Fitting a helical minibinder to a PDEase domain

This site posed the problem of covering a largely hydrophobic, helical surface while accommodating the charged side chains and polar loop around it. The target was a PDEase domain-containing protein from Euteleostomi, and the binder was a two-helix miniprotein of 67 residues. All structures and outcomes described here were computed, so they are predictions of binding rather than measurements.

Target sequence: MNMESQLGSLILATDISRQNDYLSRFRTHLDKQDLNLGNASHRHFILQMALKCADICNPCRPWELSKQWSEKVTEEFFHQGDIERKLKLEISPLCDSQSNSVGNIQRGFMAFVVEPLFLEWARFSDTRLSQTMLEHLRHNKARWREDPEEHPPGASKTLPQGCTEP

Starting binder sequence: RRKLIKLLRKLEKAHDYFLEQAVEILERASKSGSSSDDDDQELAIVLMILELIAEEMEKVIYKLENN

This is the structural model for those sequences.
Amino acid sequence: MNMESQLGSLILATDISRQNDYLSRFRTHLDKQDLNLGNASHRHFILQMALKCADICNPCRPWELSKQWSEKVTEEFFHQGDIERKLKLEISPLCDSQSNSVGNIQRGFMAFVVEPLFLEWARFSDTRLSQTMLEHLRHNKARWREDPEEHPPGASKTLPQGCTEP
Amino acid sequence: RRKLIKLLRKLEKAHDYFLEQAVEILERASKSGSSSDDDDQELAIVLMILELIAEEMEKVIYKLENN
Repeated sequence: MNMESQLGSLILATDISRQNDYLSRFRTHLDKQDLNLGNASHRHFILQMALKCADICNPCRPWELSKQWSEKVTEEFFHQGDIERKLKLEISPLCDSQSNSVGNIQRGFMAFVVEPLFLEWARFSDTRLSQTMLEHLRHNKARWREDPEEHPPGASKTLPQGCTEP
Repeated sequence: RRKLIKLLRKLEKAHDYFLEQAVEILERASKSGSSSDDDDQELAIVLMILELIAEEMEKVIYKLENN
């Protein structure tokens, strides 16, 4: 892989919307136990996964730090969803400000984006540090559940989640 | 060019993140008076990741300087 192709693929790896593809590939490698540090392609993939972890590691930090970062990320998600709505595109998961509270968004982000990544990372890097990060994540996810002002009663989502529903 | 600068910034943040982990491992090993097999394995993984990040940072810097 040439330098420009490698740089482009690293930039794409930090795009959360592509995470399911990266997780599927990572999980396959971990299941087969075939990651080989002598293989340049495998080293590049490990770097991609490491960058993803570093990009969204803040929910795995102690609560006070995690909360501040999570609020900023939610603002970014809502901005993305607003653009998608204006352009009549399918609104990305967790980005619809009209049907979600901040707490709902944070629990969803942690459960469907952050936790899946760090569970697989802990399989790759099975260390005390990885387990500590998962413990912080579990605590922070529960803390968002304990904030009832952030959780609207019974009607947290509209029937249409995007433009693709009949 | 802006995408390269953004990538370099992400690489720098990732380097700081994993460097912090390496320091924590070394401080634990120092306080115990010896390193365990678990400490050695943790450190080896973190150091490998730091090397990958540093190599990629060099590539990005070279591209920016020769663009």

The binder's first helix ran from target Leu7 past Leu51 and Trp121 to Leu129. Its second helix returned from the target loop around Thr127, across Ile46 and Leu47, to Met3. Each mutant was made from the current lead and compared with it, beginning with the starting design.

Glu42Gln left predicted binding essentially unchanged. In the second helix, binder Glu42 had rested against target Thr127 and hydrogen-bonded to the backbone of Leu129. The similarly sized amide kept the Thr127 contact without that bond, suggesting that neither the bond nor the charge was essential. The mutation was not retained.

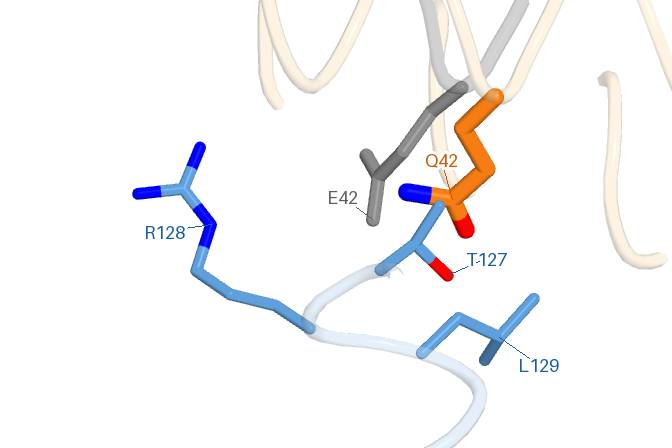
Glu42Gln beside target Thr127, Arg128 and Leu129, with the old side chain gray, the new one orange and target residues blue. Throughout, dashed lines are the polar contacts of just the one model drawn; the discussion ignores those that don't recur across predictions.

Leu11Phe with Phe18Asn caused a large predicted loss. These first-helix residues had covered hydrophobic surface, Leu11 at target Leu51 and Phe18 at target Ala50 and Trp121. The mutant could not be placed reliably on the target. Crowding at position 11 or the loss of the ring at position 18 could each have been responsible.

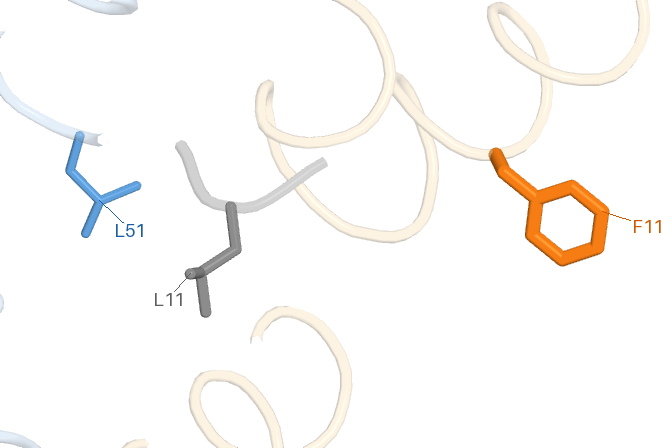
Leu11Phe near target Leu51, with the mutant laid onto the earlier design's pose.

With Glu42Asp and Val60Phe, the modelled interaction got weaker, and the binding pose became uncertain. Aspartate shortened the side chain facing target Thr127 and Leu129, while phenylalanine added bulk where binder Val60 had only grazed target Leu7. Their effects could not be separated.

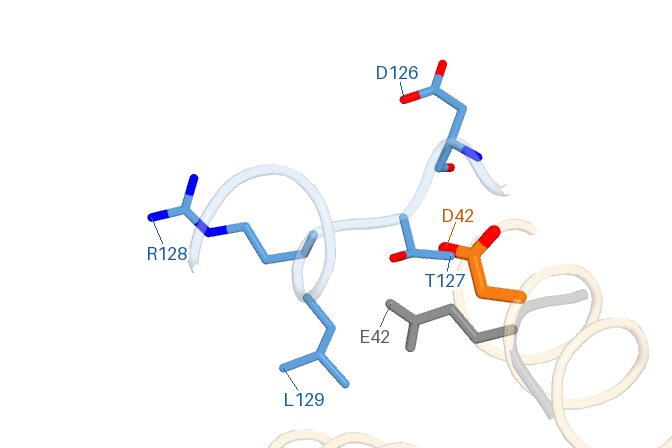
Glu42Asp beside the target loop from Asp126 to Leu129.

Asp39Glu together with Leu52Val sharply reduced predicted binding. In the second helix, Asp39 had formed a salt bridge with target Arg128, and Leu52 had lain against target Arg43 and Ile46. No dependable pose emerged. Valine has less reach and favors helices less than leucine, but the lengthened acid may also have contributed.

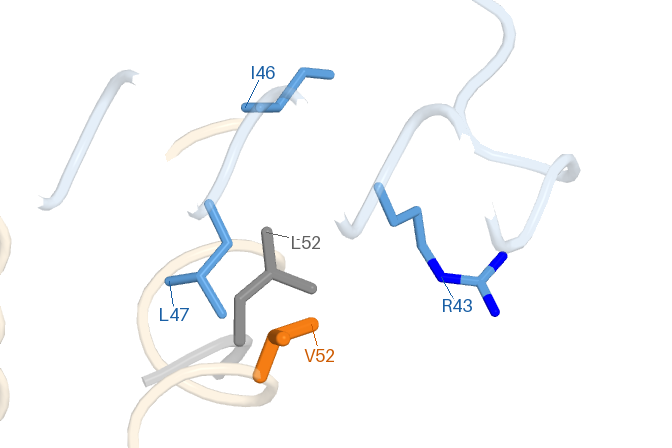
Leu52Val near target Arg43, Ile46 and Leu47.

Glu42Phe produced a predicted loss. The ring lay against target Ser125 and Thr127, and the hydrogen bond to the Leu129 backbone disappeared. Since glutamine had lost that bond without penalty, the likelier problem was a bulky nonpolar group against a polar loop.

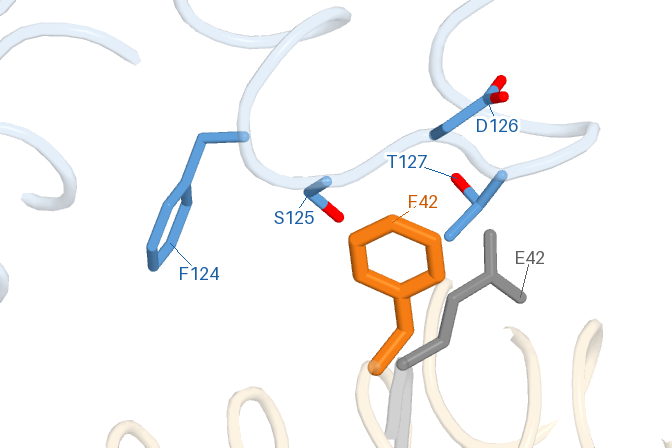
Glu42Phe beside target Phe124 through Thr127, with the old binder laid onto the new pose.

Leu11Asp made the modelled interaction much weaker and left the binder without a convincing pose. The mutation put a short carboxylate where leucine had met target Leu51. Shielding a charge from water against a hydrocarbon surface is costly, which probably explained the result.

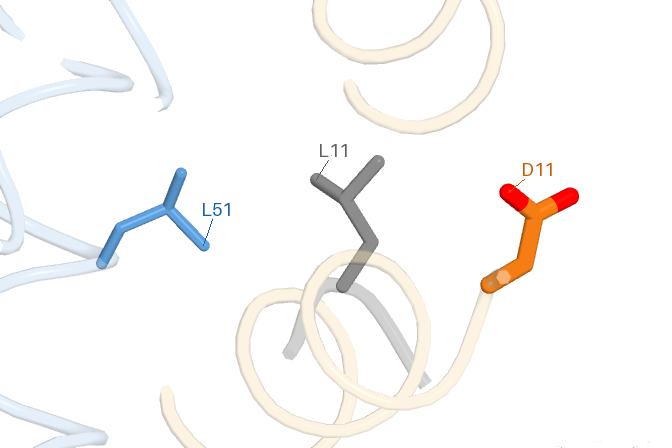
Leu11Asp near target Leu51, with the mutant laid onto the earlier design's pose.

Predicted binding fell with Glu20Leu. Glu20, in the first helix, had only brushed target Arg61, and leucine found no lasting partner. The acid may have supplied an electrostatic attraction that needed little direct contact.

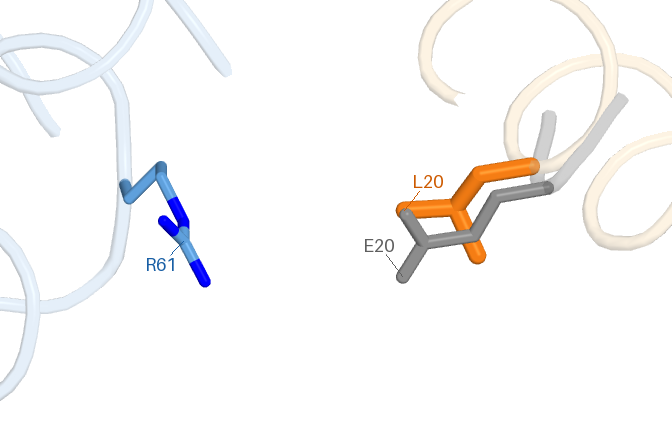
Glu20Leu near target Arg61.

Gln21Phe also weakened the modelled interaction. Binder Gln21 had rested on target Leu129, and the ring kept that contact while reaching Met133. These looked like suitable partners for phenylalanine, so the contacts did not explain the loss.

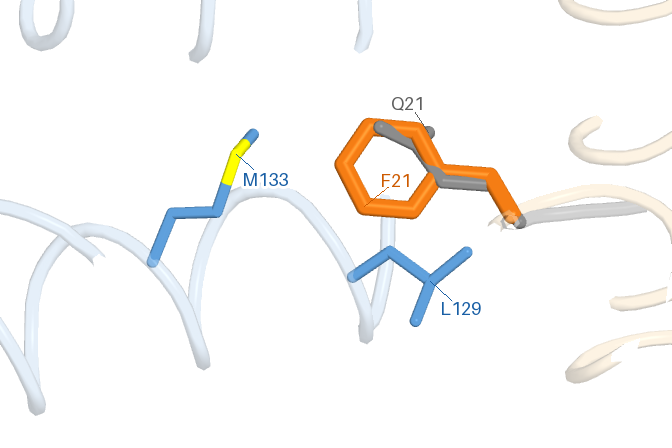
Gln21Phe beside target Leu129 and Met133.

Met48Phe improved predicted binding and became the current lead. Midway along the second helix, methionine had touched target Leu37 and Ile46, whereas phenylalanine met Leu37 and Arg43. A rigid, flat ring may have fitted better between the leucine and the long arginine side chain. The gain came even though binder Leu7 lost contact with target Leu10 and Ile11, and binder Lys10 with target Thr14.

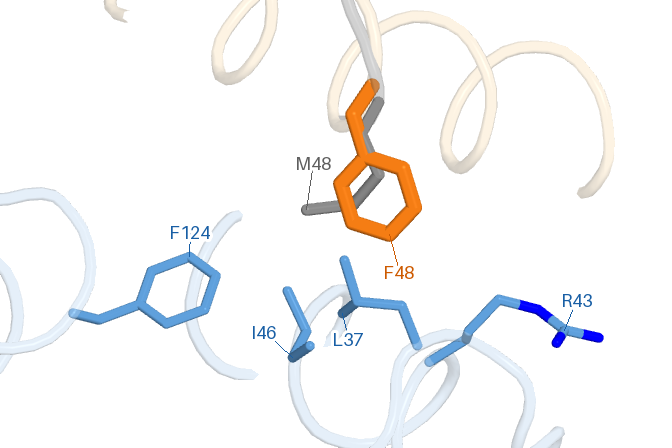
Met48Phe among target Leu37, Arg43, Ile46 and Phe124.

Lys3Trp combined with Glu42Gln gave a predicted gain, and both were carried forward in the current lead. Lys3, near the start of the first helix, had lacked a stable partner, but tryptophan lay across target Glu4, Leu7 and Gly8. Glycine leaves room on a helix surface that a broad ring can occupy. Nearby, binder Lys6 gained contact with target Ile11, and binder Leu7 with target Leu7 and Leu10. Gln42 stayed against target Thr127 and Leu129 without the backbone hydrogen bond. Its earlier neutrality pointed to tryptophan as the likely source of the gain, although Lys3Trp was never tried alone.

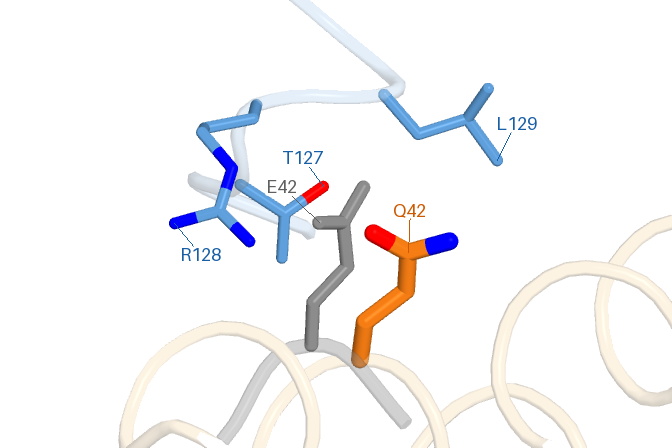
Glu42Gln beside target Thr127, Arg128 and Leu129.

The pair Lys6Arg and Glu27Arg reduced predicted binding. Arg6 kept lysine's contact with target Ile11, and binder position 27 remained clear of the target. Elsewhere, binder Arg1 gained a salt bridge to target Glu4, while binder Asp38 lost its hold on target Thr127 and Arg128. That loosening may have mattered, but could not be assigned to either mutation.

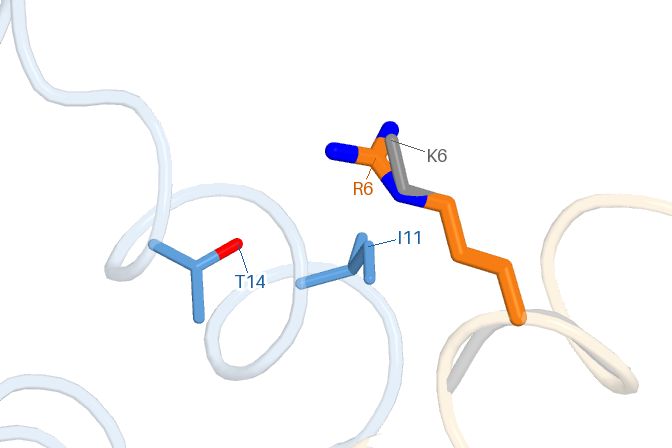
Lys6Arg near target Ile11 and Thr14.

Gln21Phe, now on the lead carrying Trp3, Gln42 and Phe48, brought a large predicted loss. Glutamine had again rested on target Leu129, but this time the mutant had no trustworthy pose. The gains elsewhere had evidently not made this position receptive to the ring.

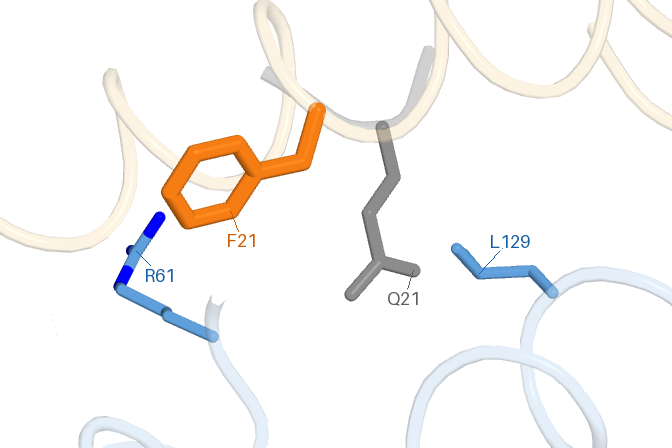
Gln21Phe near target Arg61 and Leu129, with the mutant laid onto the earlier design's pose.

For Ile45Leu with Lys63Tyr, the modelled interaction was weaker. Leu45 added target Phe124 to isoleucine's contact with Ser125. Near the end of the second helix, tyrosine met target Met3 but gave up lysine's salt bridge to Glu4. Binder Asp38 also lost packing against target Thr127 and Arg128, and binder Phe48 against target Ile46. The missing charge pair was a plausible cause, though not an isolated one.

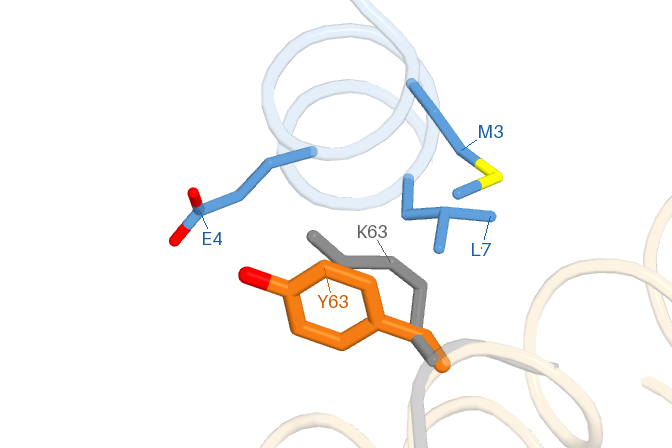
Lys63Tyr near target Met3, Glu4 and Leu7.

Glu56Ala strengthened the modelled interaction and was adopted as the current lead. In the second helix, glutamate had pressed against target Leu10 and Leu47, and alanine only skimmed those residues and target Leu7. Removing an unpaired charge from this leucine-rich patch probably outweighed the lost packing. Binder Trp3 also reached target Ile11, while binder Leu11 lost its contact with target Leu51.

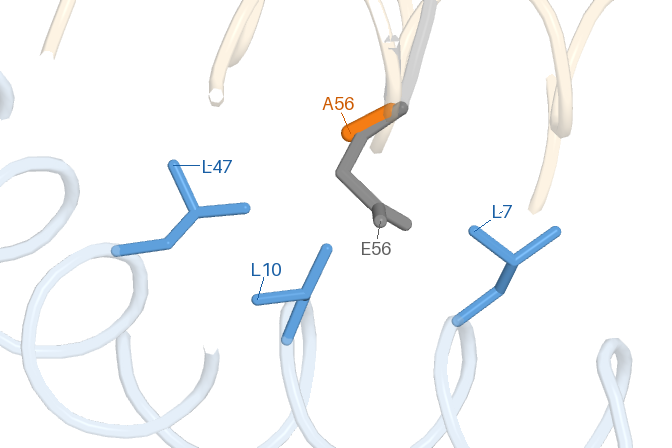
Glu56Ala facing target Leu7, Leu10 and Leu47.

Ala56Gly made no appreciable difference to predicted binding, so alanine stayed. Glycine kept only a faint contact with target Leu7, while binder Tyr17, Leu52 and Lys63 picked up contacts elsewhere. This supported the inference that removing glutamate had mattered more than adding alanine's methyl group.

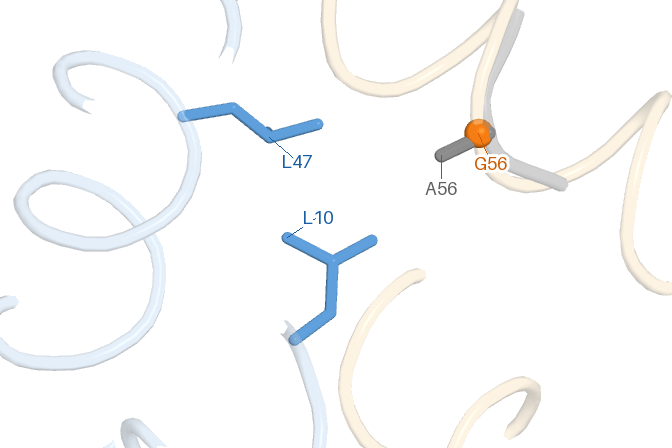
Ala56Gly facing target Leu10 and Leu47.

A predicted loss followed Gln21Phe with Lys31Glu. Phe21 again met target Leu129 and Met133, where glutamine had met Leu129, and neither lysine nor glutamate at binder position 31 engaged the target. The earlier single mutants made phenylalanine the main suspect, though the charge reversal could have contributed.

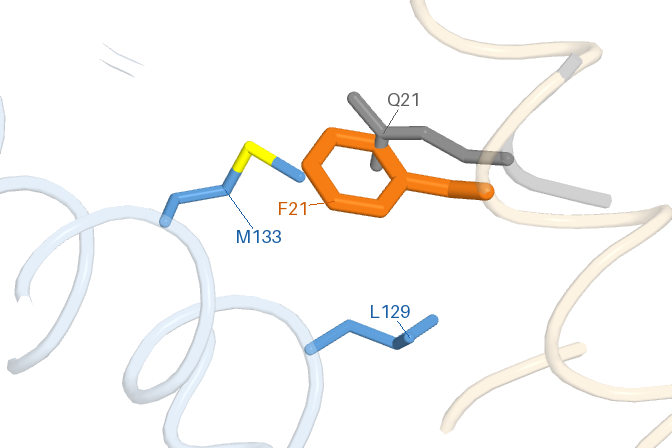
Gln21Phe beside target Leu129 and Met133.

Glu24Asp with Ile45Leu left predicted binding about level, and neither was kept. Both acids at binder position 24 merely grazed target Leu129, and Leu45 again added target Phe124 to the Ser125 contact. This apparent tolerance of leucine suggested that Lys63Tyr had driven the earlier paired loss, although the lead had since changed.

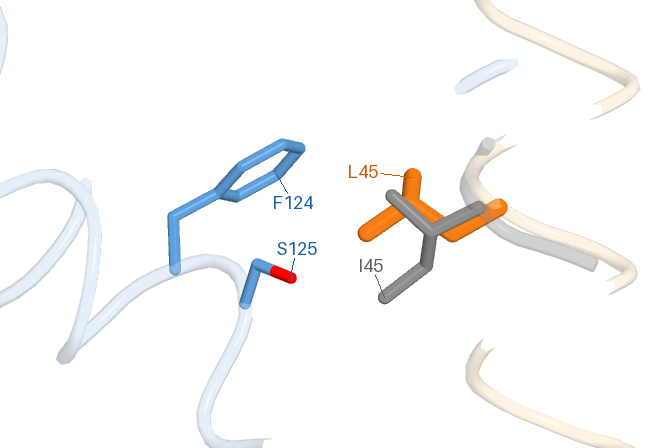
Ile45Leu beside target Phe124 and Ser125.

The best design overall carried Lys3Trp, Glu42Gln, Met48Phe and Glu56Ala. Its predicted binding was far stronger than that of the starting design, and its interface was modelled with confidence.

Final binder sequence: RRWLIKLLRKLEKAHDYFLEQAVEILERASKSGSSSDDDDQQLAIVLFILELIAEAMEKVIYKLENN

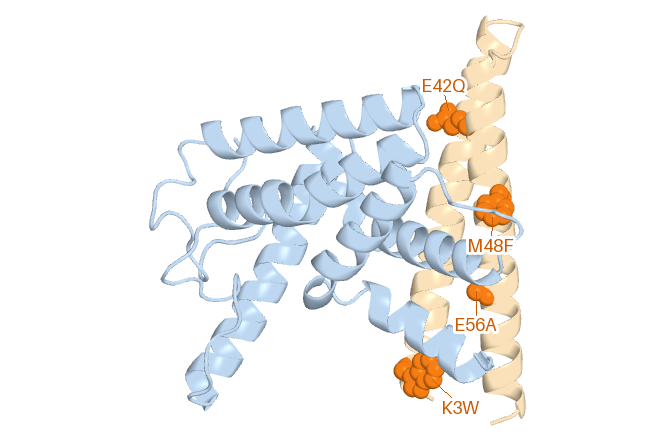
The whole final complex, with the target pale blue, the binder pale orange and side chains that differ from the start shown as orange spheres.

The predictions favored a binder that covered this target's hydrophobic surface and kept charge away from its leucines. That meant an aromatic ring at binder position 48 against target Leu37, Arg43 and Ile46, a small neutral residue at 56, and probably tryptophan at 3 over target Gly8. Binder Leu7, Tyr17, Phe18, Ile49 and Leu52 supplied the remaining central packing, though none was tested alone, and isoleucine or leucine appeared to serve at 45. Leucine remained the supported choice at 11, even though its contact with target Leu51 had faded.

At the margins, the predictions favored polar side chains: glutamine at binder position 21, and glutamine or glutamate at 42 beside target Thr127. The final model paired binder Lys10, Glu20 and Lys63 with target Asp55, Arg61 and Glu4, respectively, and hydrogen-bonded binder Asp38 to the target Arg128 backbone. The choices to avoid were aspartate at 11, glutamate at 56, leucine at 20, and phenylalanine at 21 or 42, where added hydrophobic contact did not translate into stronger predicted binding.